The target is a DUF2380 domain-containing protein from Fulvimarina.

Target sequence: MGWITYGTVGLALALSLTEAVPALAQAAENSRASVAVIGFDYSDSSGELEDQSAEHAERVAAFRRQLRDGIIASERFEAVELPCVETSGCTRGSARADHLLKEAREAGADYLVFGSIHKMSTLVGSGRVDVLDVERDRILIDRILSFRGDNDDAFARAAGFAAKDIVKTLAEGETARQREAGR

Starting binder, a 71-residue minibinder: GKIKVNILEDPVDPDGEKIIIIRNLETGDVYDIFIPYGDTEYPADIYDRKTKKEIPYTKKQLIELLKKVLN

The two are predicted to dock like this:
Amino acid sequence: MGWITYGTVGLALALSLTEAVPALAQAAENSRASVAVIGFDYSDSSGELEDQSAEHAERVAAFRRQLRDGIIASERFEAVELPCVETSGCTRGSARADHLLKEAREAGADYLVFGSIHKMSTLVGSGRVDVLDVERDRILIDRILSFRGDNDDAFARAAGFAAKDIVKTLAEGETARQREAGR
Amino acid sequence: GKIKVNILEDPVDPDGEKIIIIRNLETGDVYDIFIPYGDTEYPADIYDRKTKKEIPYTKKQLIELLKKVLN
């Protein structure tokens, strides 16, 4: 009688552990890669005489936020923030590369997004957007984009385009790795 | 030469366009030229950086103008 009772309790505990395994698997399936987007460098060779530095600084800061939000909106990635983002020195051009990599690793970022925007004329902007694989310390994406307009709408469209391009490229890379692993 | 050309390739806008910057090194004049991709009905145009005016052209008119200027 007692041996059968202990056997039943043991089986119930095994079933309980079995139910916990599906829950852990669901949590793992819901885990998303983490992306950190830092500040963008800005330069202006347009030759315009008016001091627009405050307007451009705000527009570039908005570009970073819009890019981050566009990546998150895909529901394929999560955002993490590097501590330096709250400072003026958190760009690839202003910070040491090893410092940015260290912060990205400590924040748990899988990918680090950075770049620059260059105002070439009154109307023409050029941008470079890079995505780093934090674990491997390798650039996965290095995109040049150009856009027409030195205004909020033009920068927002450029950020949206960059976000979609990043999401598509990273998602295709993840799908390819899954196919190779399933072989 | 006396003309410097930069060509930028970008489809940021859904309609996309080629952006050509032409500098006349003798006069200092600079033009931003916008040419929509494909057979779109949207015109090309030229922005004159000195006068800060945009002038619309058909793609055919602009190509013919550029041939004359660049020889």

All structures and outcomes here come from computational prediction, and none has been measured at the bench.

## Design 1: Y47R

With Y47R, predicted affinity decreases. In the parent, the binder's Tyr47 extends from the fourth strand to rest against Thr122 and Leu123 in a target loop. The variant cannot be placed reliably on the target, so its new contacts are unknown. A flexible, charged arginine is probably a poor substitute for a flat ring on this partly nonpolar surface.

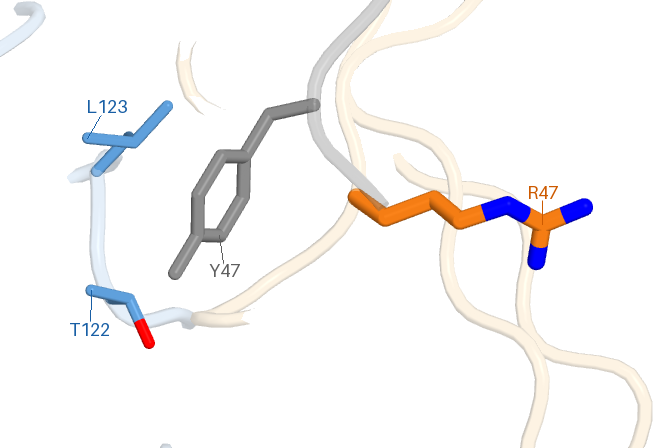
Y47R beside target Thr122 and Leu123, with the old side chain in gray, the new one in orange and the target's residues in blue. Dashes in these pictures mark polar contacts in a single prediction; a bond that most other predictions lack is treated as absent in the text.

## Design 2: V12M+Y47L+R49V

V12M+Y47L+R49V is expected to be a weaker binder, and its position on the target is uncertain. The parent's Val12 sits in a loop, touching a hydrophobic patch made of target Leu145, Phe147, Ala158 and Phe161, where a longer methionine may not fit. Leucine removes the ring at binder position 47, and valine cannot reproduce the hydrogen bond from Arg49 to the backbone of target Met120. Any of these could account for the loss.

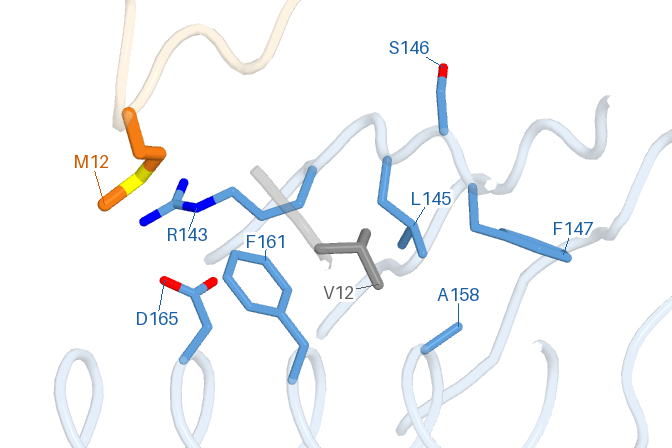
V12M, overlaid on the parent's pose, with target residues including Leu145, Phe147, Ala158 and Phe161.

## Design 3: L8Q+D10W+I21A

The predicted effect of L8Q+D10W+I21A is negative. Binder Leu8 and Ile21, on the first and second strands, both lean on target Met120, and Leu8 also reaches Ser146. Making one polar and shortening the other plausibly uncovers the methionine. Meanwhile, a bulky tryptophan replaces Asp10, which only grazes target residues 144 to 147. No dependable complex emerges to distinguish these explanations.

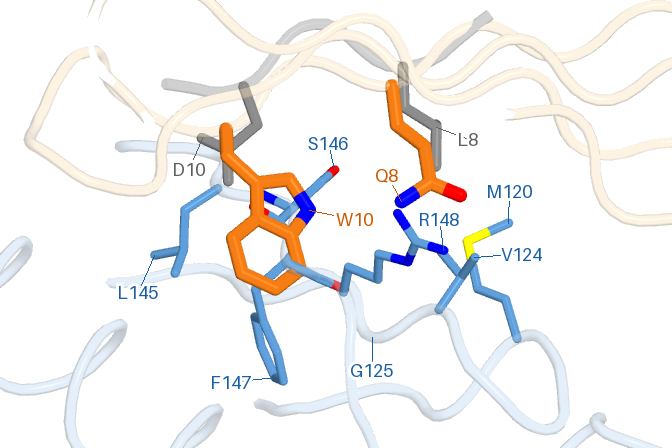
D10W and L8Q, superposed on the parent's pose, near target Met120, Val124 and Leu145 through Arg148.

## Design 4: D10N+P11A+Y47E

D10N+P11A+Y47E is predicted to be damaging, leaving the binding mode unresolved. Asparagine removes the charge from the binder's lightly engaged position 10. Alanine replaces Pro11, which touches target Phe161 and probably stiffens its own loop. Glutamate puts a charge where the tyrosine ring meets target Thr122 and Leu123. Every design that replaces Tyr47 has so far fallen behind, although only Y47R tests that position alone.

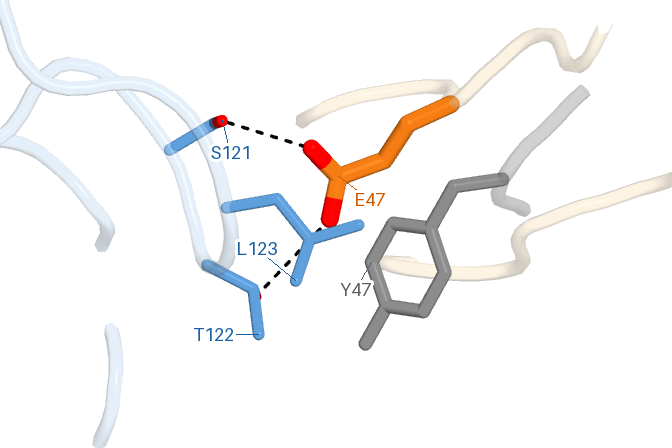
Y47E with target Ser121, Thr122 and Leu123.

## Design 5: E54R

E54R lowers predicted affinity. The parent's Glu54, on the fifth strand, forms a salt bridge with target Arg148, as do binder Glu17 and Asp45. The variant has no trustworthy docked structure, but reversing the charge would remove an attraction and could introduce repulsion in its place.

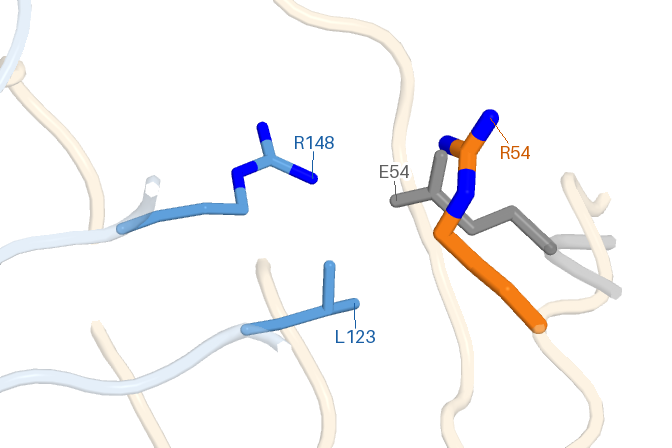
E54R near target Leu123 and Arg148.

## Design 6: D32M

D32M is predicted to be harmful. On the binder's third strand, Asp32 hydrogen bonds to target Ser121 and lies against Val124. Methionine might suit the valine, but it cannot match a carboxylate as a partner for the serine hydroxyl. With the variant's placement in doubt, the loss of that polar contact is a likely explanation, though an unconfirmed one.

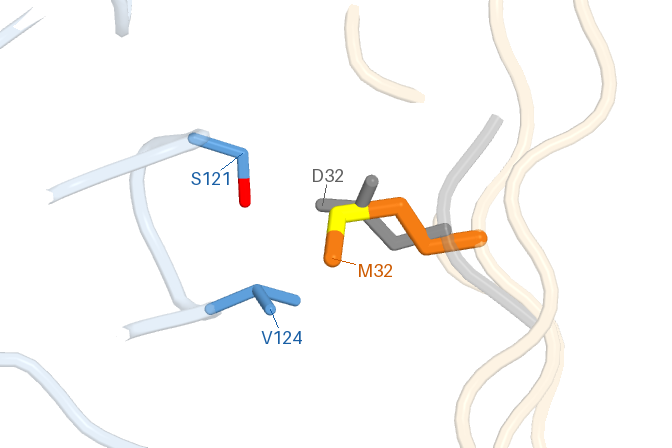
D32M, laid onto the parent's pose, beside target Ser121 and Val124.

## Design 7: D10E+E17D+R49A

Predicted affinity increases with D10E+E17D+R49A, and this design becomes the parent. Binder Glu10 still only skims the target, and the shorter Asp17 keeps the salt bridge to target Arg148. Ala49 gives up the arginine's contacts with target Met120 and Ser121, making a backbone hydrogen bond to Thr122 instead.

The interface also shifts elsewhere. Binder Pro14, Ile19 and Ile21 pick up target Phe161, Ser146 and Ser121, respectively, while Tyr47 leaves Thr122 and Glu54 loses its salt bridge. The binder may simply sit better overall, and no single edit can take the credit.

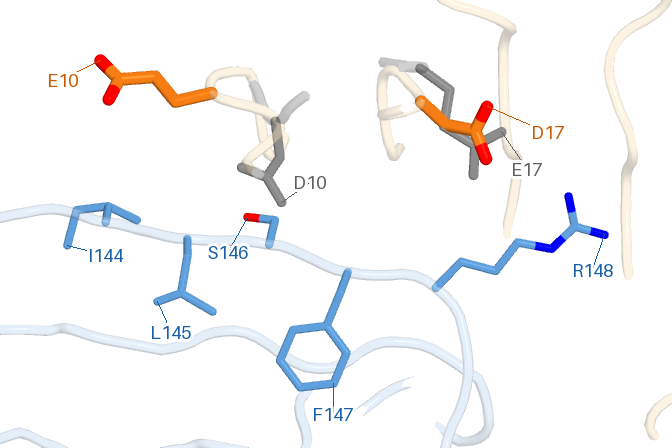
D10E and E17D alongside target Ile144 through Arg148.

## Design 8: G16I

G16I is expected to be a much stronger binder and is carried forward. Gly16, in the loop before the binder's second strand, has no lasting contact with the target, whereas isoleucine lies against target Arg148. Arginine offers a hydrocarbon stem and a flat face as well as a charge, so a nonpolar neighbor can suit it well.

Binder Tyr47 now also meets Arg148, Asp32 reaches target Leu123, and Glu9 gains a backbone hydrogen bond to target Ser146. The Pro14 contact with Phe161 and the Asp17 salt bridge both disappear. Enclosing Arg148 therefore seems to be worth more than that particular charge pair.

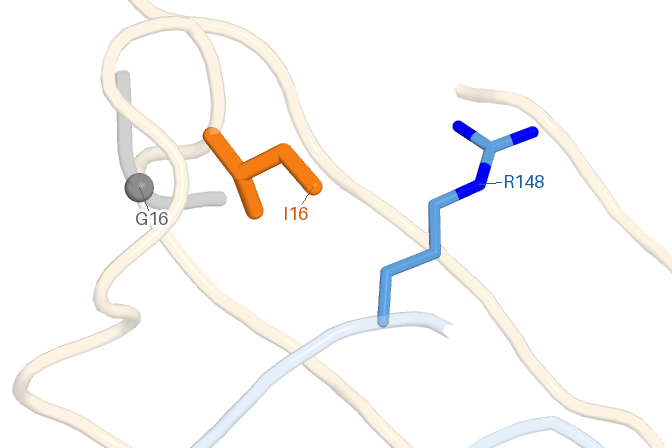
G16I next to target Arg148.

## Design 9: F34K

The predicted effect of F34K is negative. From the binder's third strand, Phe34 spans target Leu123, Val124 and Arg148. Lysine retains only the arginine contact, abandoning the hydrophobic pair and bringing like charges together. Binder Asp45 and Tyr47 also lose their hold on Arg148. New contacts, from binder Ile19 to Arg148 and from Asp32 and Tyr47 to target Thr122, apparently do not compensate.

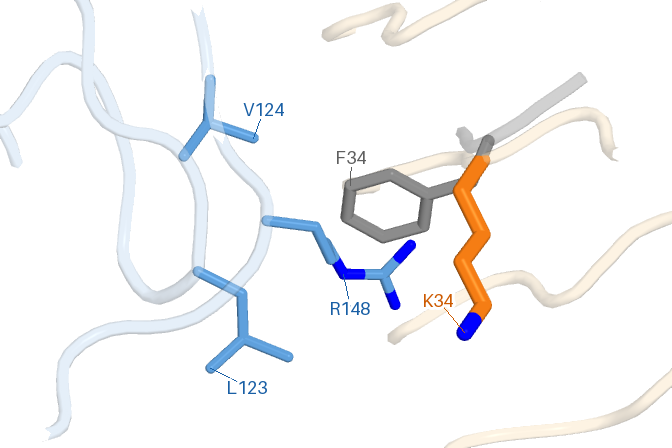
F34K with target Leu123, Val124 and Arg148.

## Design 10: I19Y

With I19Y, predicted affinity decreases sharply. Ile19, on the binder's second strand, fits against target Val124, Ser146 and Phe147. Tyrosine keeps those neighbors and extends to Arg148, but binder Ile16 loses contact with that arginine and Asp13 loses its hydrogen bond to the arginine's backbone. Binder Asp45 does gain contact there. The larger ring seems to displace the loop's interactions, so a side chain that reaches more of the target can still make a poorer interface.

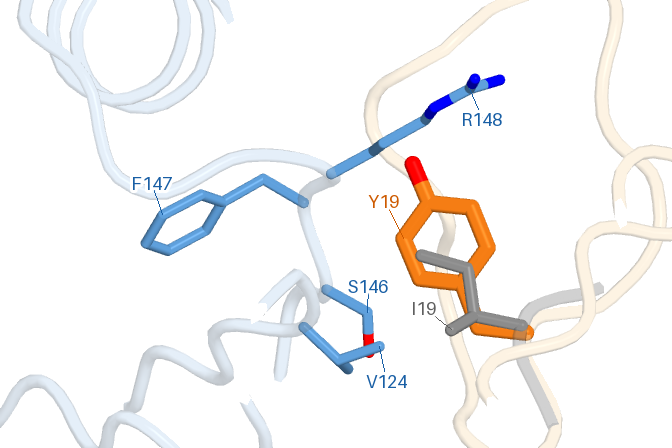
I19Y among target Val124, Ser146, Phe147 and Arg148.

## Design 11: D13G+I21V+R23F

D13G+I21V+R23F is predicted to be severely damaging, and no convincing complex forms in the model. The parent's Asp13 hydrogen bonds to the backbone of target Arg148 and pairs with Arg157, roles that glycine has no side chain to fill. Valine shortens binder Ile21 where it meets target Met120, Ser121 and Val124. Phenylalanine lacks the donor groups that let binder Arg23, on the second strand, bond to the Met120 backbone. Their separate costs cannot be read from this design.

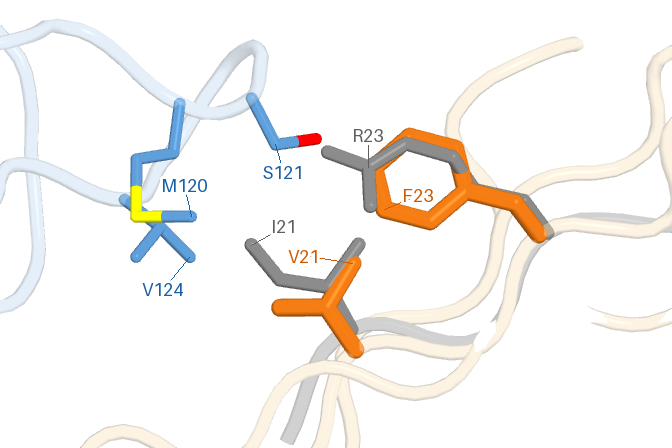
R23F and I21V, placed on the parent's pose, with target Met120, Ser121 and Val124.

## Design 12: R23F+F34K+K52Y

R23F+F34K+K52Y is expected to be a far weaker binder, with no well-defined position on the target. The parent's Lys52, on the fifth strand, forms a salt bridge with target Glu48 and touches Thr122, and tyrosine cannot keep that charge pair. The design also removes the Arg23 side chain and the Phe34 ring. F34K alone costs less against the same parent, which suggests that one or both of the other edits add to the harm.

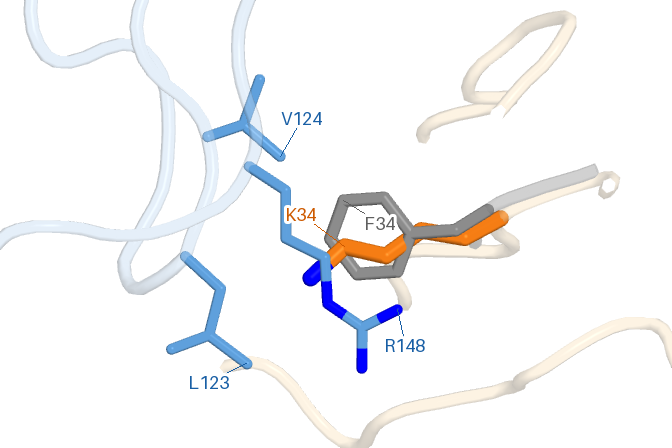
F34K, overlaid on the parent's pose, near target Leu123, Val124 and Arg148.

## Design 13: A49R

A49R is predicted to be advantageous and gives the new parent. Where Ala49 offers a backbone hydrogen bond to target Thr122, arginine reaches from this binder loop to bond with Ser121, Thr122 and the backbone of Ser46. Its long side chain, rich in donors, seems well matched to these oxygen atoms.

Binder Arg23 also gains the Ser46 backbone, Tyr47 returns to Thr122, and Asp13 settles against target Arg148. In exchange, binder Glu9 and Glu10 lose backbone bonds to target Ser146, and Val12 leaves Ala158. This edit restores the starting residue, so design 7 may have advanced despite R49A, although the surroundings have changed since then.

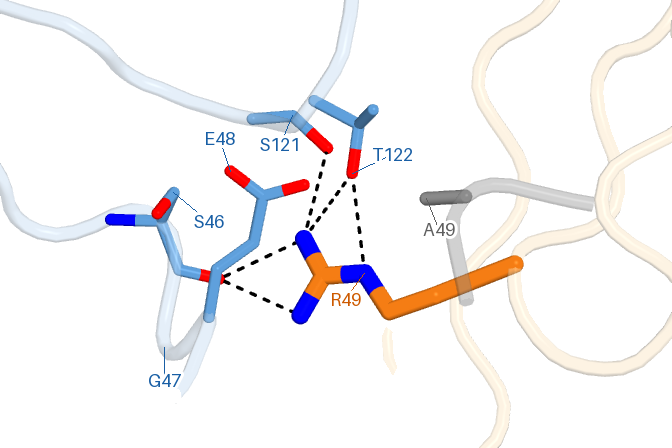
A49R with target Ser46, Gly47, Glu48, Ser121 and Thr122.

## Design 14: R23V+Y47Q+E54N

The predicted effect of R23V+Y47Q+E54N is strongly negative. In the parent, Arg23 bonds to the backbones of target Ser46 and Met120, Tyr47 covers Thr122 and Leu123, and Glu54 again pairs with Arg148. The edits take away the donors, the ring and the charge at once. The resulting model is too uncertain to show which loss matters most.

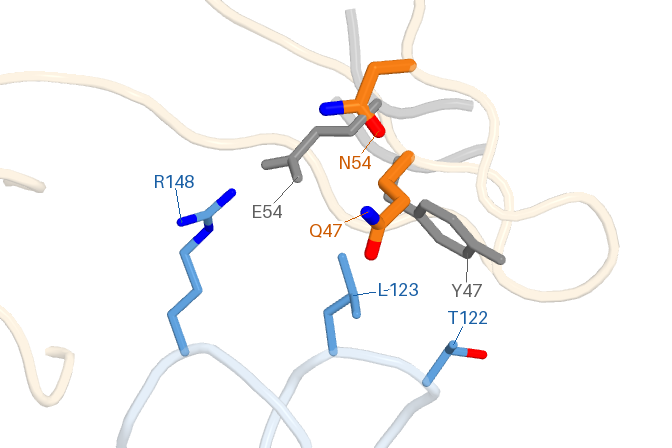
Y47Q and E54N, superposed on the parent's pose, beside target Thr122, Leu123 and Arg148.

## Design 15: I16D

I16D causes a large drop in predicted affinity. An aspartate might look like a natural partner for target Arg148, but it replaces the isoleucine lying against that residue, and the binder no longer docks convincingly. Since isoleucine outperforms both glycine and aspartate, binder position 16 appears to need nonpolar bulk more than a complementary charge.

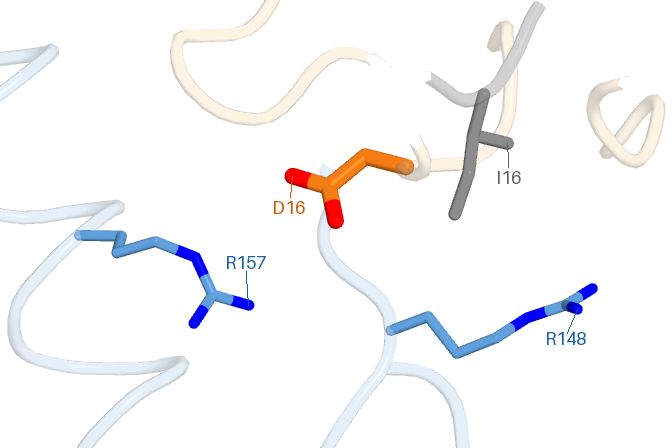
I16D near target Arg148 and Arg157.

## Design 16: D13A

D13A is predicted to be very harmful. The parent's Asp13 rests against target Arg148 and hydrogen bonds to its backbone, which an alanine side chain cannot do. The variant's own contacts are unresolved, but this isolated edit points to Asp13 as an anchor for the binder's loop. Its removal may also explain much of the loss in design 11.

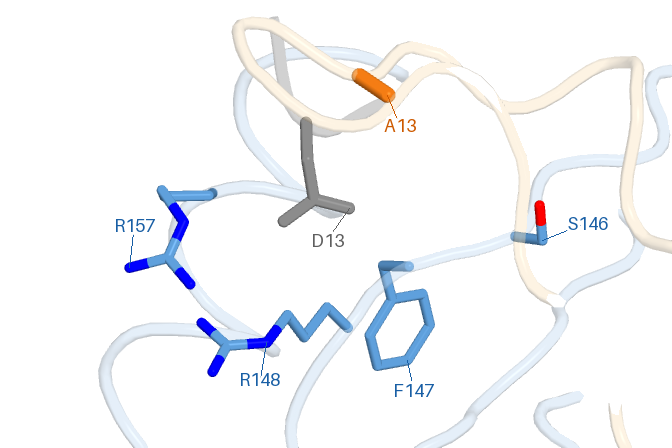
D13A, laid onto the parent's pose, with target Ser146, Phe147, Arg148 and Arg157.

## What the target wants

The best design overall is design 13, which is expected to bind much more strongly than the start and has a confidently modelled interface. It carries D10E+G16I+E17D, with position 49 returned to arginine.

Final sequence: GKIKVNILEEPVDPDIDKIIIIRNLETGDVYDIFIPYGDTEYPADIYDRKTKKEIPYTKKQLIELLKKVLN

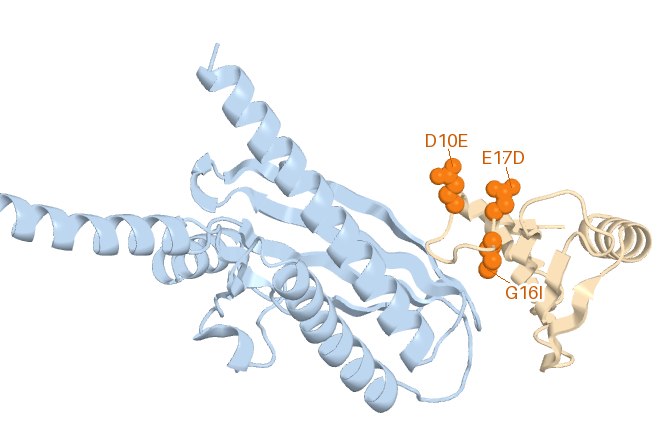
The whole final complex, with the target in pale blue, the binder in pale orange and the side chains that differ from the start as orange spheres.

The predictions favor a binder that surrounds target Arg148 with mixed chemistry: Asp13 for its backbone, Glu54 for its charge, and Ile16 and Phe34 for its nonpolar surfaces. Phe34 also covers target Leu123 and Val124, while a compact Ile19 meets Val124 and Phe147. Binder Val12 lies against target Leu145, Phe147 and Phe161, and Leu8 and Ile21 cover Met120, though these binder positions were changed only in combination.

Around target Ser121 to Leu123, the predictions favor the carboxylate of Asp32, the ring of Tyr47 and the donors of Arg49. Binder Arg23 joins Arg49 in reaching target Ser46, but was never tested alone. The changes to avoid, on these predictions, are positive charge at binder positions 34, 47 and 54, an acid at 16, a bulky ring at 19, and loss of the aspartate at 13 or 32.